Antibody substitutions against a Pseudomonas DUF305 domain

A lysine on a helical face of the target, a DUF305 domain-containing protein from Pseudomonas, sits at the center of this site, reached by both chains of an antibody Fv. The structures and binding effects described here are all predicted, not measured.

Target sequence: MKSESMPMPSEQMDHSKMDGMKKMGGMSKTGDVDYDFAANMRMHHQMAVKMAQAELKSGKNPEMLRMAKDIIAAQEKEIAVFDQWIKTNKKP

Starting Fv: VH: EVKLVESGEGLVKPGGSLKLSCAASGFTFSFHAMSWVRQTPEKRLDWVAYIWGTLGITYYADTVKGRFTISRDNARNTLYLQMSSLKSEDTAMYYCTRINEGPGRWGMDVWGTGTTVTVSS VL: DIVMTQSQKFMSTSVGDRVSVTCKASQNVGDLVAWYQQKSGQSPKVVIYSASNRASGVPDRFTGSGSGTDFTLTISNVQSEDLAEYFCHQGVGSSETFGGGTKLEIK

Backbone model:
Amino acid sequence: MKSESMPMPSEQMDHSKMDGMKKMGGMSKTGDVDYDFAANMRMHHQMAVKMAQAELKSGKNPEMLRMAKDIIAAQEKEIAVFDQWIKTNKKP
Amino acid sequence: EVKLVESGEGLVKPGGSLKLSCAASGFTFSFHAMSWVRQTPEKRLDWVAYIWGTLGITYYADTVKGRFTISRDNARNTLYLQMSSLKSEDTAMYYCTRINEGPGRWGMDVWGTGTTVTVSS
Amino acid sequence: DIVMTQSQKFMSTSVGDRVSVTCKASQNVGDLVAWYQQKSGQSPKVVIYSASNRASGVPDRFTGSGSGTDFTLTISNVQSEDLAEYFCHQGVGSSETFGGGTKLEIK
């Protein structure tokens, strides 16, 4: 099962939990306010992008389709910023 | 200077495969959706596929679905098009394009010089 | 699929004239139409976004108009360097479609 027990020092980002990304409300609660904001907002942005991409596939209204493209464009850039910040500010 | 350079031109028989590459420079590659557009011998422009910058979600023209795969390597600033089950109607000049994603400015604002794919028996 | 129709394949004009290239969408595309210019031996180049917004570096004599289904690219005071083929393009939803092109010939 596990070859070695490796406690996470801060318990901030259990890699297996974050990689699974729970759609039903799993949130980062490490107690580091900035880290929790970045991780949780990234997750919400990814969900918003998923919704916008469903609109692109099946939507019919040009105004909503335009909004979906604009949402994907802006929020993907913000996801990239959050990802970079998390990597740079990662704590052991 | 913003620049896109395609490579991988080829002459292939029907049913064959070919992979195109596009080297991007002069901009933040991961901030842009990228696309392949082809121009037929009759000079028609046919969109092939596009791919979003960060999460990499892909969209394809119906005529190439299941046969072509668009992909990108953001670490290498490179866009790819893997083509398989090639048909004579796939003969075209293939352009790599950058999509402008500014609010209300969706359009292909940078085009490469193109690379030729010829499919004939 | 959304079909973009450019009913005139060829148009002939003279330097200094005003010419209009038209494009009709098979359904409402809002203003999500771009126009591209392609000179012989060159790659296409965007000249108009969102029906009416000129791309950087495009002369003021190029104007775009329309929304919904009917779109027009107008070139006023036509210059010899405007000899090119012009394509409209819709980007609504998950697919992209180009018009068949209009080749502008200058006498």

Numbering runs sequentially along each chain. Binder residues are labeled heavy or light, and unlabeled ones belong to the target. The lysine is K69, held by light E96 and the backbones of light G91 and G93, with heavy W52 and W106 alongside. Heavy G53, T54 and L55 make backbone hydrogen bonds to E76, while the light chain's first loop meets R66. Each mutant is compared with the template, meaning the best design so far.

The first mutant is heavy G102R, at a glycine that only grazes D70. Computed binding goes up, and this becomes the template. The arginine finds no lasting partner, but heavy Y59 gains hydrogen bonds to Q53 and heavy L55 reaches Q46, so any benefit is probably indirect.

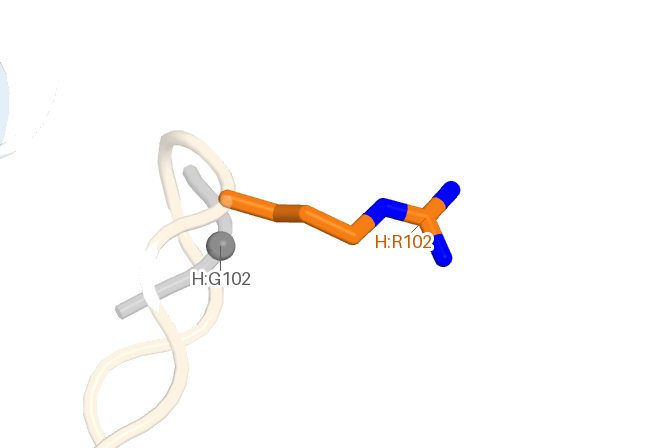
Heavy G102R, with no target residue near enough to draw; close-ups show the old side chain in gray, the new one in orange and target residues in blue. These views use one predicted model apiece and draw its polar contacts as dashes; the text counts only contacts that most of the models share.

Heavy F31I replaces a ring lying against K77, A80 and V81. Computed binding goes down. Isoleucine keeps only K77, and heavy W52 slips off L56. The smaller, branched side chain apparently covers this patch less well.

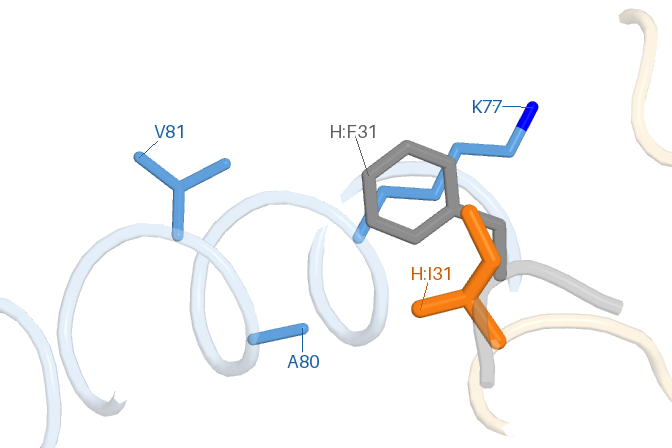
Heavy F31I with target K77, A80 and V81.

Heavy F31L + heavy G104D + light E96D changes that same ring, a glycine whose backbone bonds to D70, and the glutamate paired with K69. Computed binding drops sharply, and the complex cannot be modelled reliably. An acid near D70 could be repelled, and aspartate may fall short of K69, but neither is tested alone.

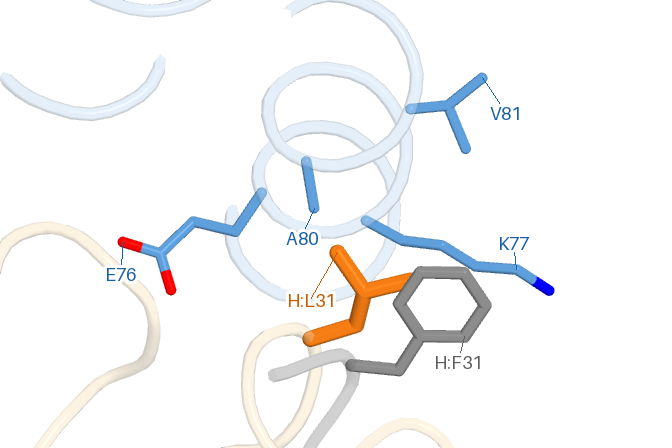
Heavy F31L laid onto the template's pose, with target E76, K77, A80 and V81.

Next is heavy T54I + heavy E101D + light L32D. The threonine hydrogen-bonds with E76 and touches I79, the glutamate pairs with K77, and the leucine rests against R66. Computed binding rises, and all three substitutions are carried forward. Heavy I54 keeps the backbone bond to E76 and meets A80, heavy D101 still pairs with K77, and light D32 forms a salt bridge with R66. That new charge pair is a plausible contributor, though the credit is shared. Heavy F31 meanwhile loses A80 and V81.

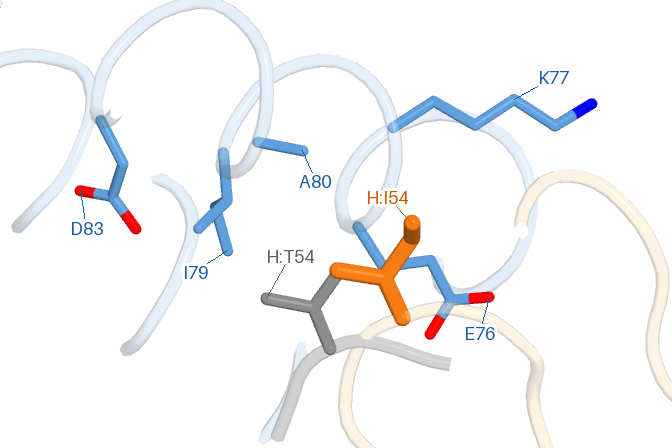
Heavy T54I with target E76, K77, I79, A80 and D83.

In heavy F31N + heavy R102G + heavy G107A, only the phenylalanine starts with a persistent contact, at K77. Computed binding goes up, making this the template, with glycine restored at heavy 102. Heavy N31 bonds to K77 through its backbone, heavy I54 also reaches K77, and heavy D101 settles against A73, although close to the like-charged E76. Heavy A107 stays off the target. The loops may simply seat better together, and evidently neither the ring nor the arginine is indispensable.

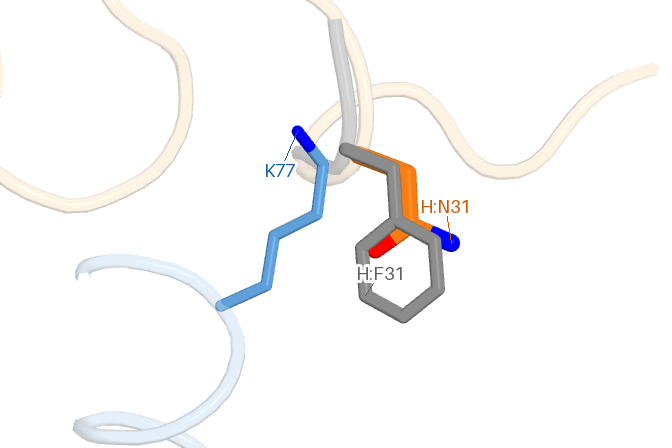
Heavy F31N with target K77.

Heavy Y50Q + heavy D101N + light G93R alters a tyrosine at the edge of K69, the aspartate paired with K77, and a glycine whose backbone bonds to K69. The result is a large fall in computed binding. Light R93 bonds to the backbone of K57 and G59 instead, near the positive K60. The salt bridges to K69 and K77 both disappear, which probably outweighs a new hydrogen bond from heavy W106 to D70.

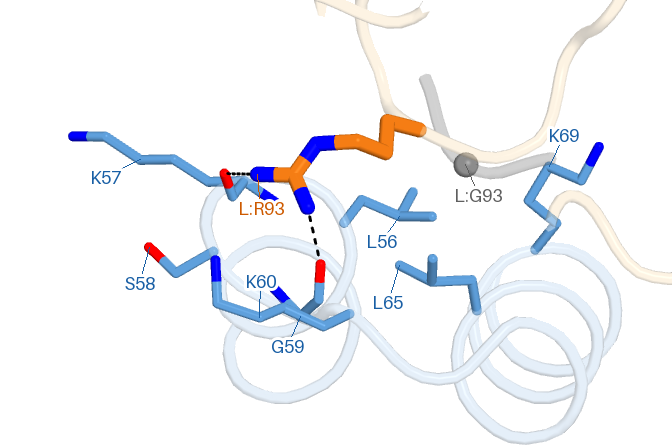
Light G93R with target L56, K57, S58, G59, K60, L65 and K69.

Heavy N31W + heavy G53R + heavy I57V involves the backbone partners of K77 and E76, plus an isoleucine touching Q53. Computed binding goes far down, leaving no trustworthy model of the complex. Arginine might crowd the turn that holds E76, but the other substitutions could also be responsible.

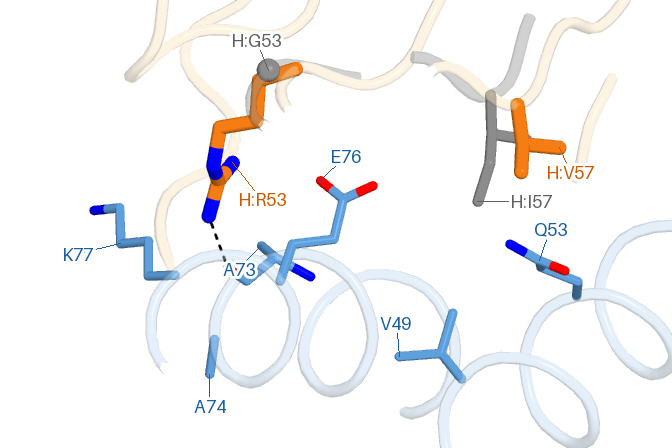
Heavy G53R and I57V with nearby target residues including V49, Q53, E76 and K77.

Heavy G104F puts a ring on a glycine that brushes R66 and D70. Computed binding declines, even though the phenylalanine lies against R66 and its backbone bonds to D70. The contacts do not explain this; the loop may need glycine's flexibility.

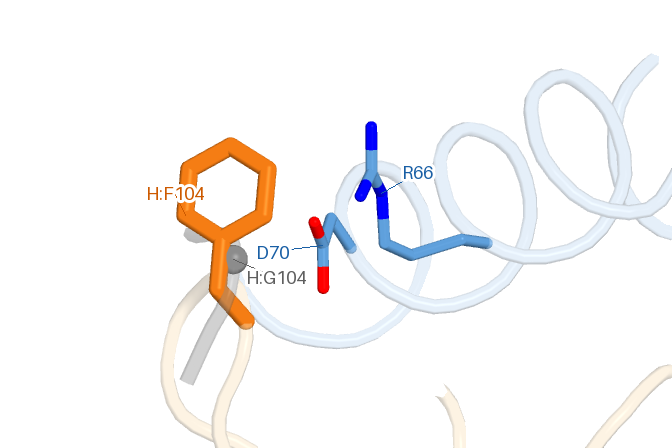
Heavy G104F with target R66 and D70.

Heavy D101P replaces the aspartate that touches A73, sits near E76 and pairs with K77. Down goes computed binding. Proline keeps A73 and removes the repulsion from E76, but gives up the salt bridge. The charge pair seems worth more than the repulsion costs, though proline also constrains the backbone.

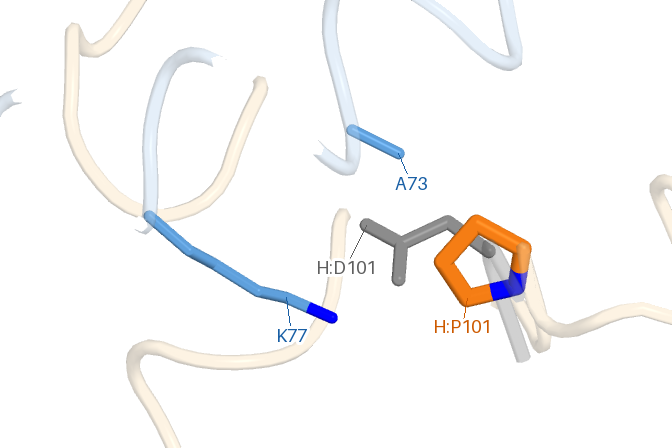
Heavy D101P with target A73 and K77.

Heavy G104K + light S50E + light E96W changes the glycine near R66 and D70, a serine skimming R66, and the acid paired with K69. Computed binding falls steeply. Light E50 gains a salt bridge to R66 and heavy K104 a backbone bond to D70, but light W96 hardly reaches K69, and light G93 lets go of it too. Weakening the hold on K69 is a likely cost, perhaps alongside losing the glycine.

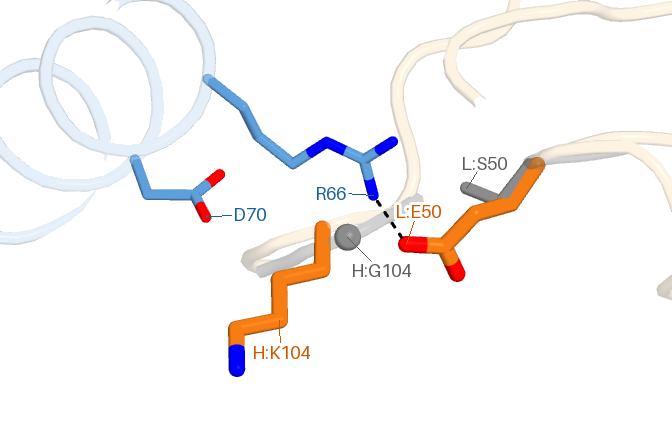
Heavy G104K and light S50E with target R66 and D70.

With heavy I57S + heavy G102I + light E96W, the outgoing residues lean on Q53, graze D70 and pair with K69, respectively. Computed binding is lower. The serine hydrogen-bonds to Q53, but neither the new isoleucine nor the tryptophan holds a contact, and heavy Y59 leaves L56. Again the missing K69 salt bridge is a suspect.

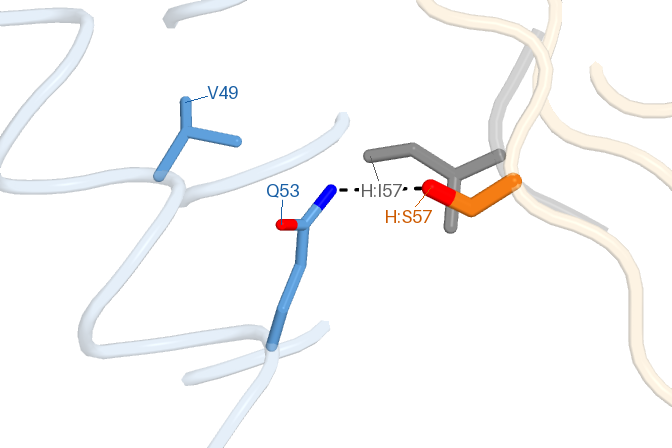
Heavy I57S with target V49 and Q53.

Light V29T changes a valine in marginal contact with P62. Computed binding is essentially unchanged, so the template keeps valine. Threonine has a similar shape and the same faint contact, which probably explains the tolerance.

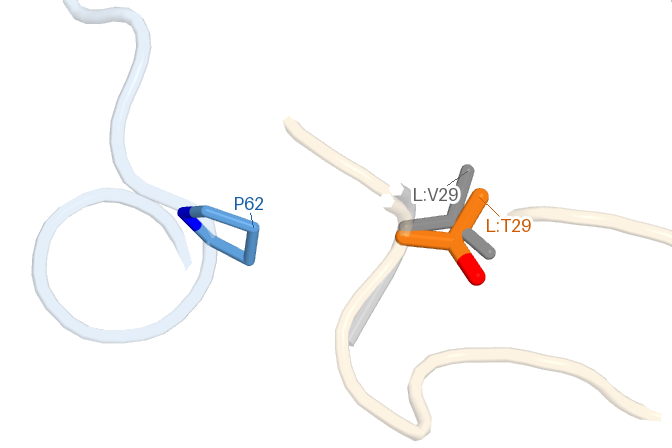
Light V29T with target P62, the old binder laid onto the new pose.

Light G30R sits next door, at a glycine that also skims P62. Here computed binding goes down a long way, with no dependable placement of the Fv. There may be too little room for arginine, or the loop may need a backbone shape that favors glycine.

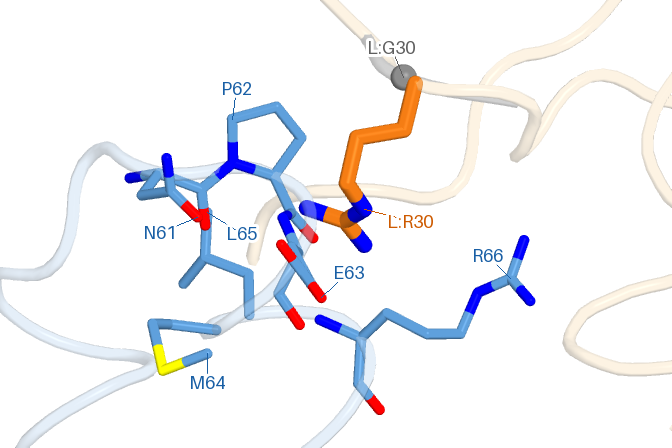
Light G30R laid onto the template's pose, with target residues N61 through R66.

Heavy Y50D replaces the tyrosine that just reaches K69. Computed binding weakens. The aspartate does not engage the lysine, and light E96 loses its salt bridge, as it did in the mutant containing heavy Y50Q. The tyrosine probably helps position that pair.

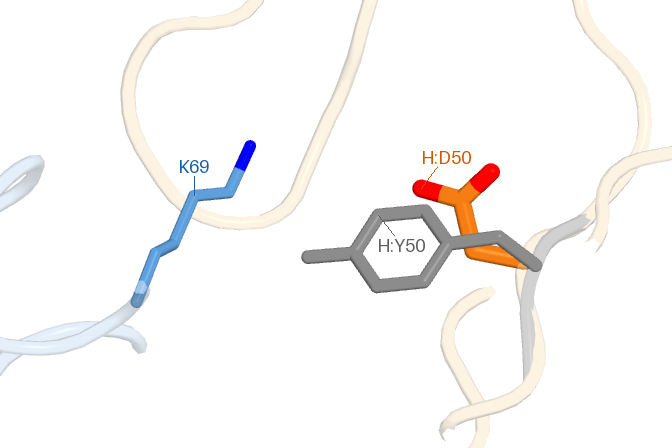
Heavy Y50D with target K69.

Heavy N31E + heavy I54K + heavy D101Q changes three residues that all contact K77, with the isoleucine also against E76 and A80. Computed binding goes down. Heavy E31 finds no partner, heavy K54 keeps the E76 backbone bond without forming a salt bridge, and heavy Q101 hydrogen-bonds to E76. None now holds K77, a plausible reason for the decline.

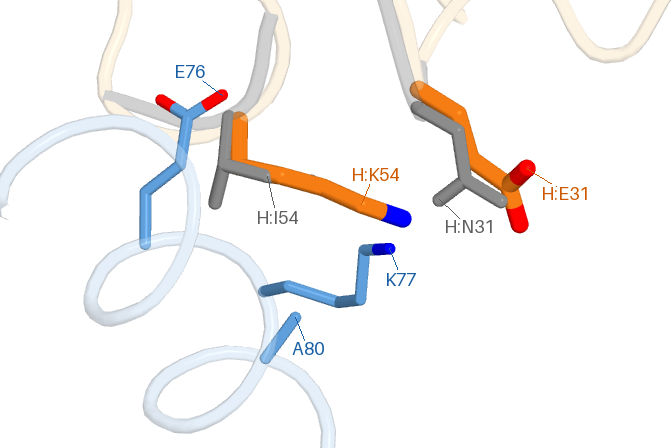
Heavy I54K and N31E with target E76, K77 and A80.

Light N28Y + light D32F + light G91Q replaces an asparagine against P62, the aspartate paired with R66, and a glycine bonded to K69. Computed binding suffers a large drop. The tyrosine stays on P62, the phenylalanine spreads over P62, E63 and R66, and the glutamine keeps the backbone bond. However, the R66 pair with light 32 and the K69 pair with light E96 are both gone, and extra nonpolar contact seemingly cannot compensate.

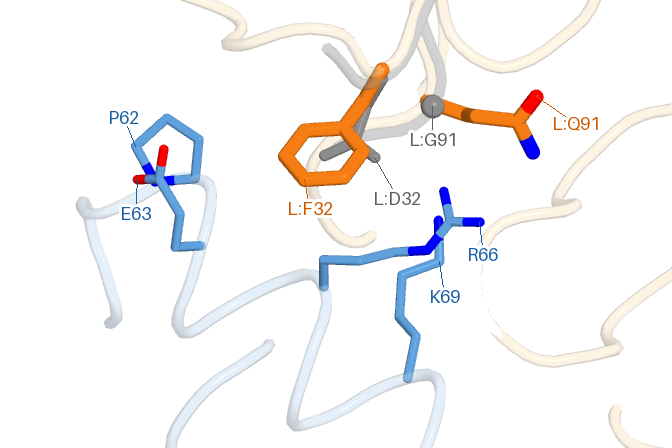
Light D32F and G91Q with target P62, E63, R66 and K69.

Light D31R reverses the charge of a residue that forms a salt bridge with R66. Computed binding goes up, and the mutant becomes the template. The arginine makes no persistent contact, but R66 now meets heavy W106 and the backbone of light G91 while staying paired with light D32. Removing a competing acid may let R66 settle between the chains.

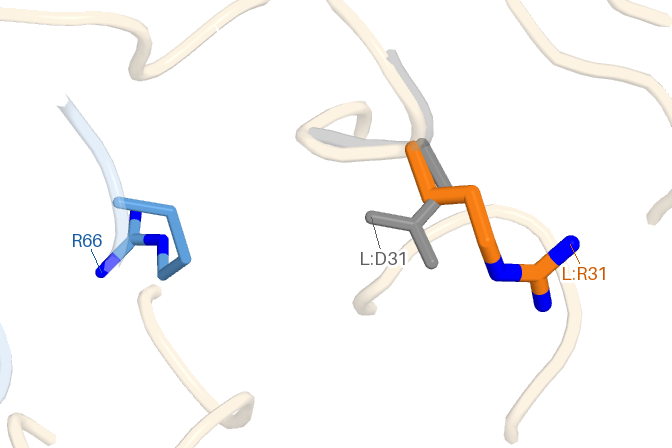
Light D31R with target R66.

Heavy G104A adds just a methyl group to the glycine skirting D70. Computed binding decreases. Alanine makes a backbone bond to D70, but heavy D101 leaves A73 and light G91 loses R66. Since small and large side chains both fare worse here, loop shape is a likelier explanation than bulk alone.

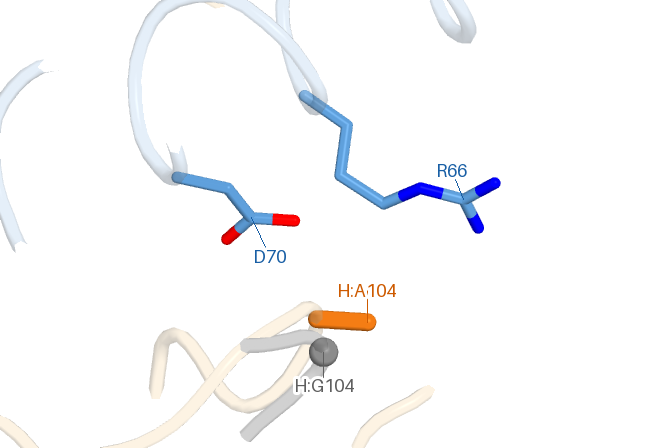
Heavy G104A with target R66 and D70.

The best design is therefore the template that acquired light D31R. Relative to the start it carries heavy F31N + T54I + E101D + G107A and light D31R + L32D. Its computed binding is far higher, and its interface is predicted with confidence.

Final Fv: VH: EVKLVESGEGLVKPGGSLKLSCAASGFTFSNHAMSWVRQTPEKRLDWVAYIWGILGITYYADTVKGRFTISRDNARNTLYLQMSSLKSEDTAMYYCTRINDGPGRWAMDVWGTGTTVTVSS VL: DIVMTQSQKFMSTSVGDRVSVTCKASQNVGRDVAWYQQKSGQSPKVVIYSASNRASGVPDRFTGSGSGTDFTLTISNVQSEDLAEYFCHQGVGSSETFGGGTKLEIK

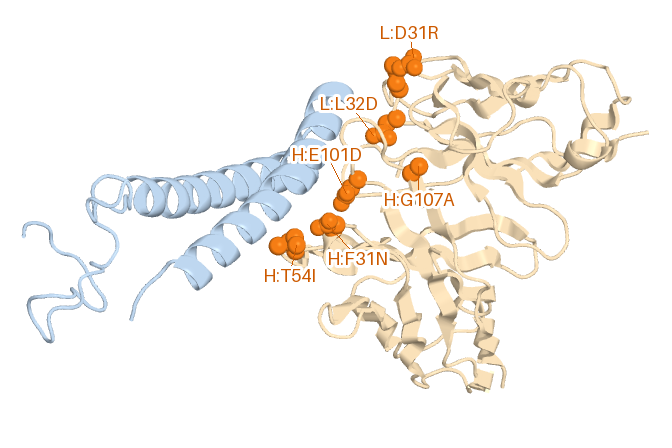
The final complex, with the target in pale blue, the binder in pale orange and side chains that differ from the start as orange spheres.

For this target, the predictions favor a well-placed acid for each of three basic residues: light E96 for K69, light D32 for R66 and heavy D101 for K77. Every mutant that loses the K69 salt bridge has lower computed binding, though most carry several substitutions. That lysine also takes backbone bonds from light G91 and G93, lies against heavy W52 and W106, and appears to benefit from the tyrosine at heavy 50. E76 is held by the backbone of heavy 53 to 55. Around these polar anchors, the models favor nonpolar or aromatic cover from heavy I54 at A80, heavy L55 at V49, heavy Y59 at L56 and light V92 at P62 and L65.

The predictions argue against replacing glycine at heavy 104, putting arginine at light 30, or trading the anchoring acids for neutral side chains. More acid is not automatically better either: with light D32 in place, arginine is favored over aspartate at light 31. An added contact is expected to help only if it preserves the loop shapes and charge pairs that hold the site.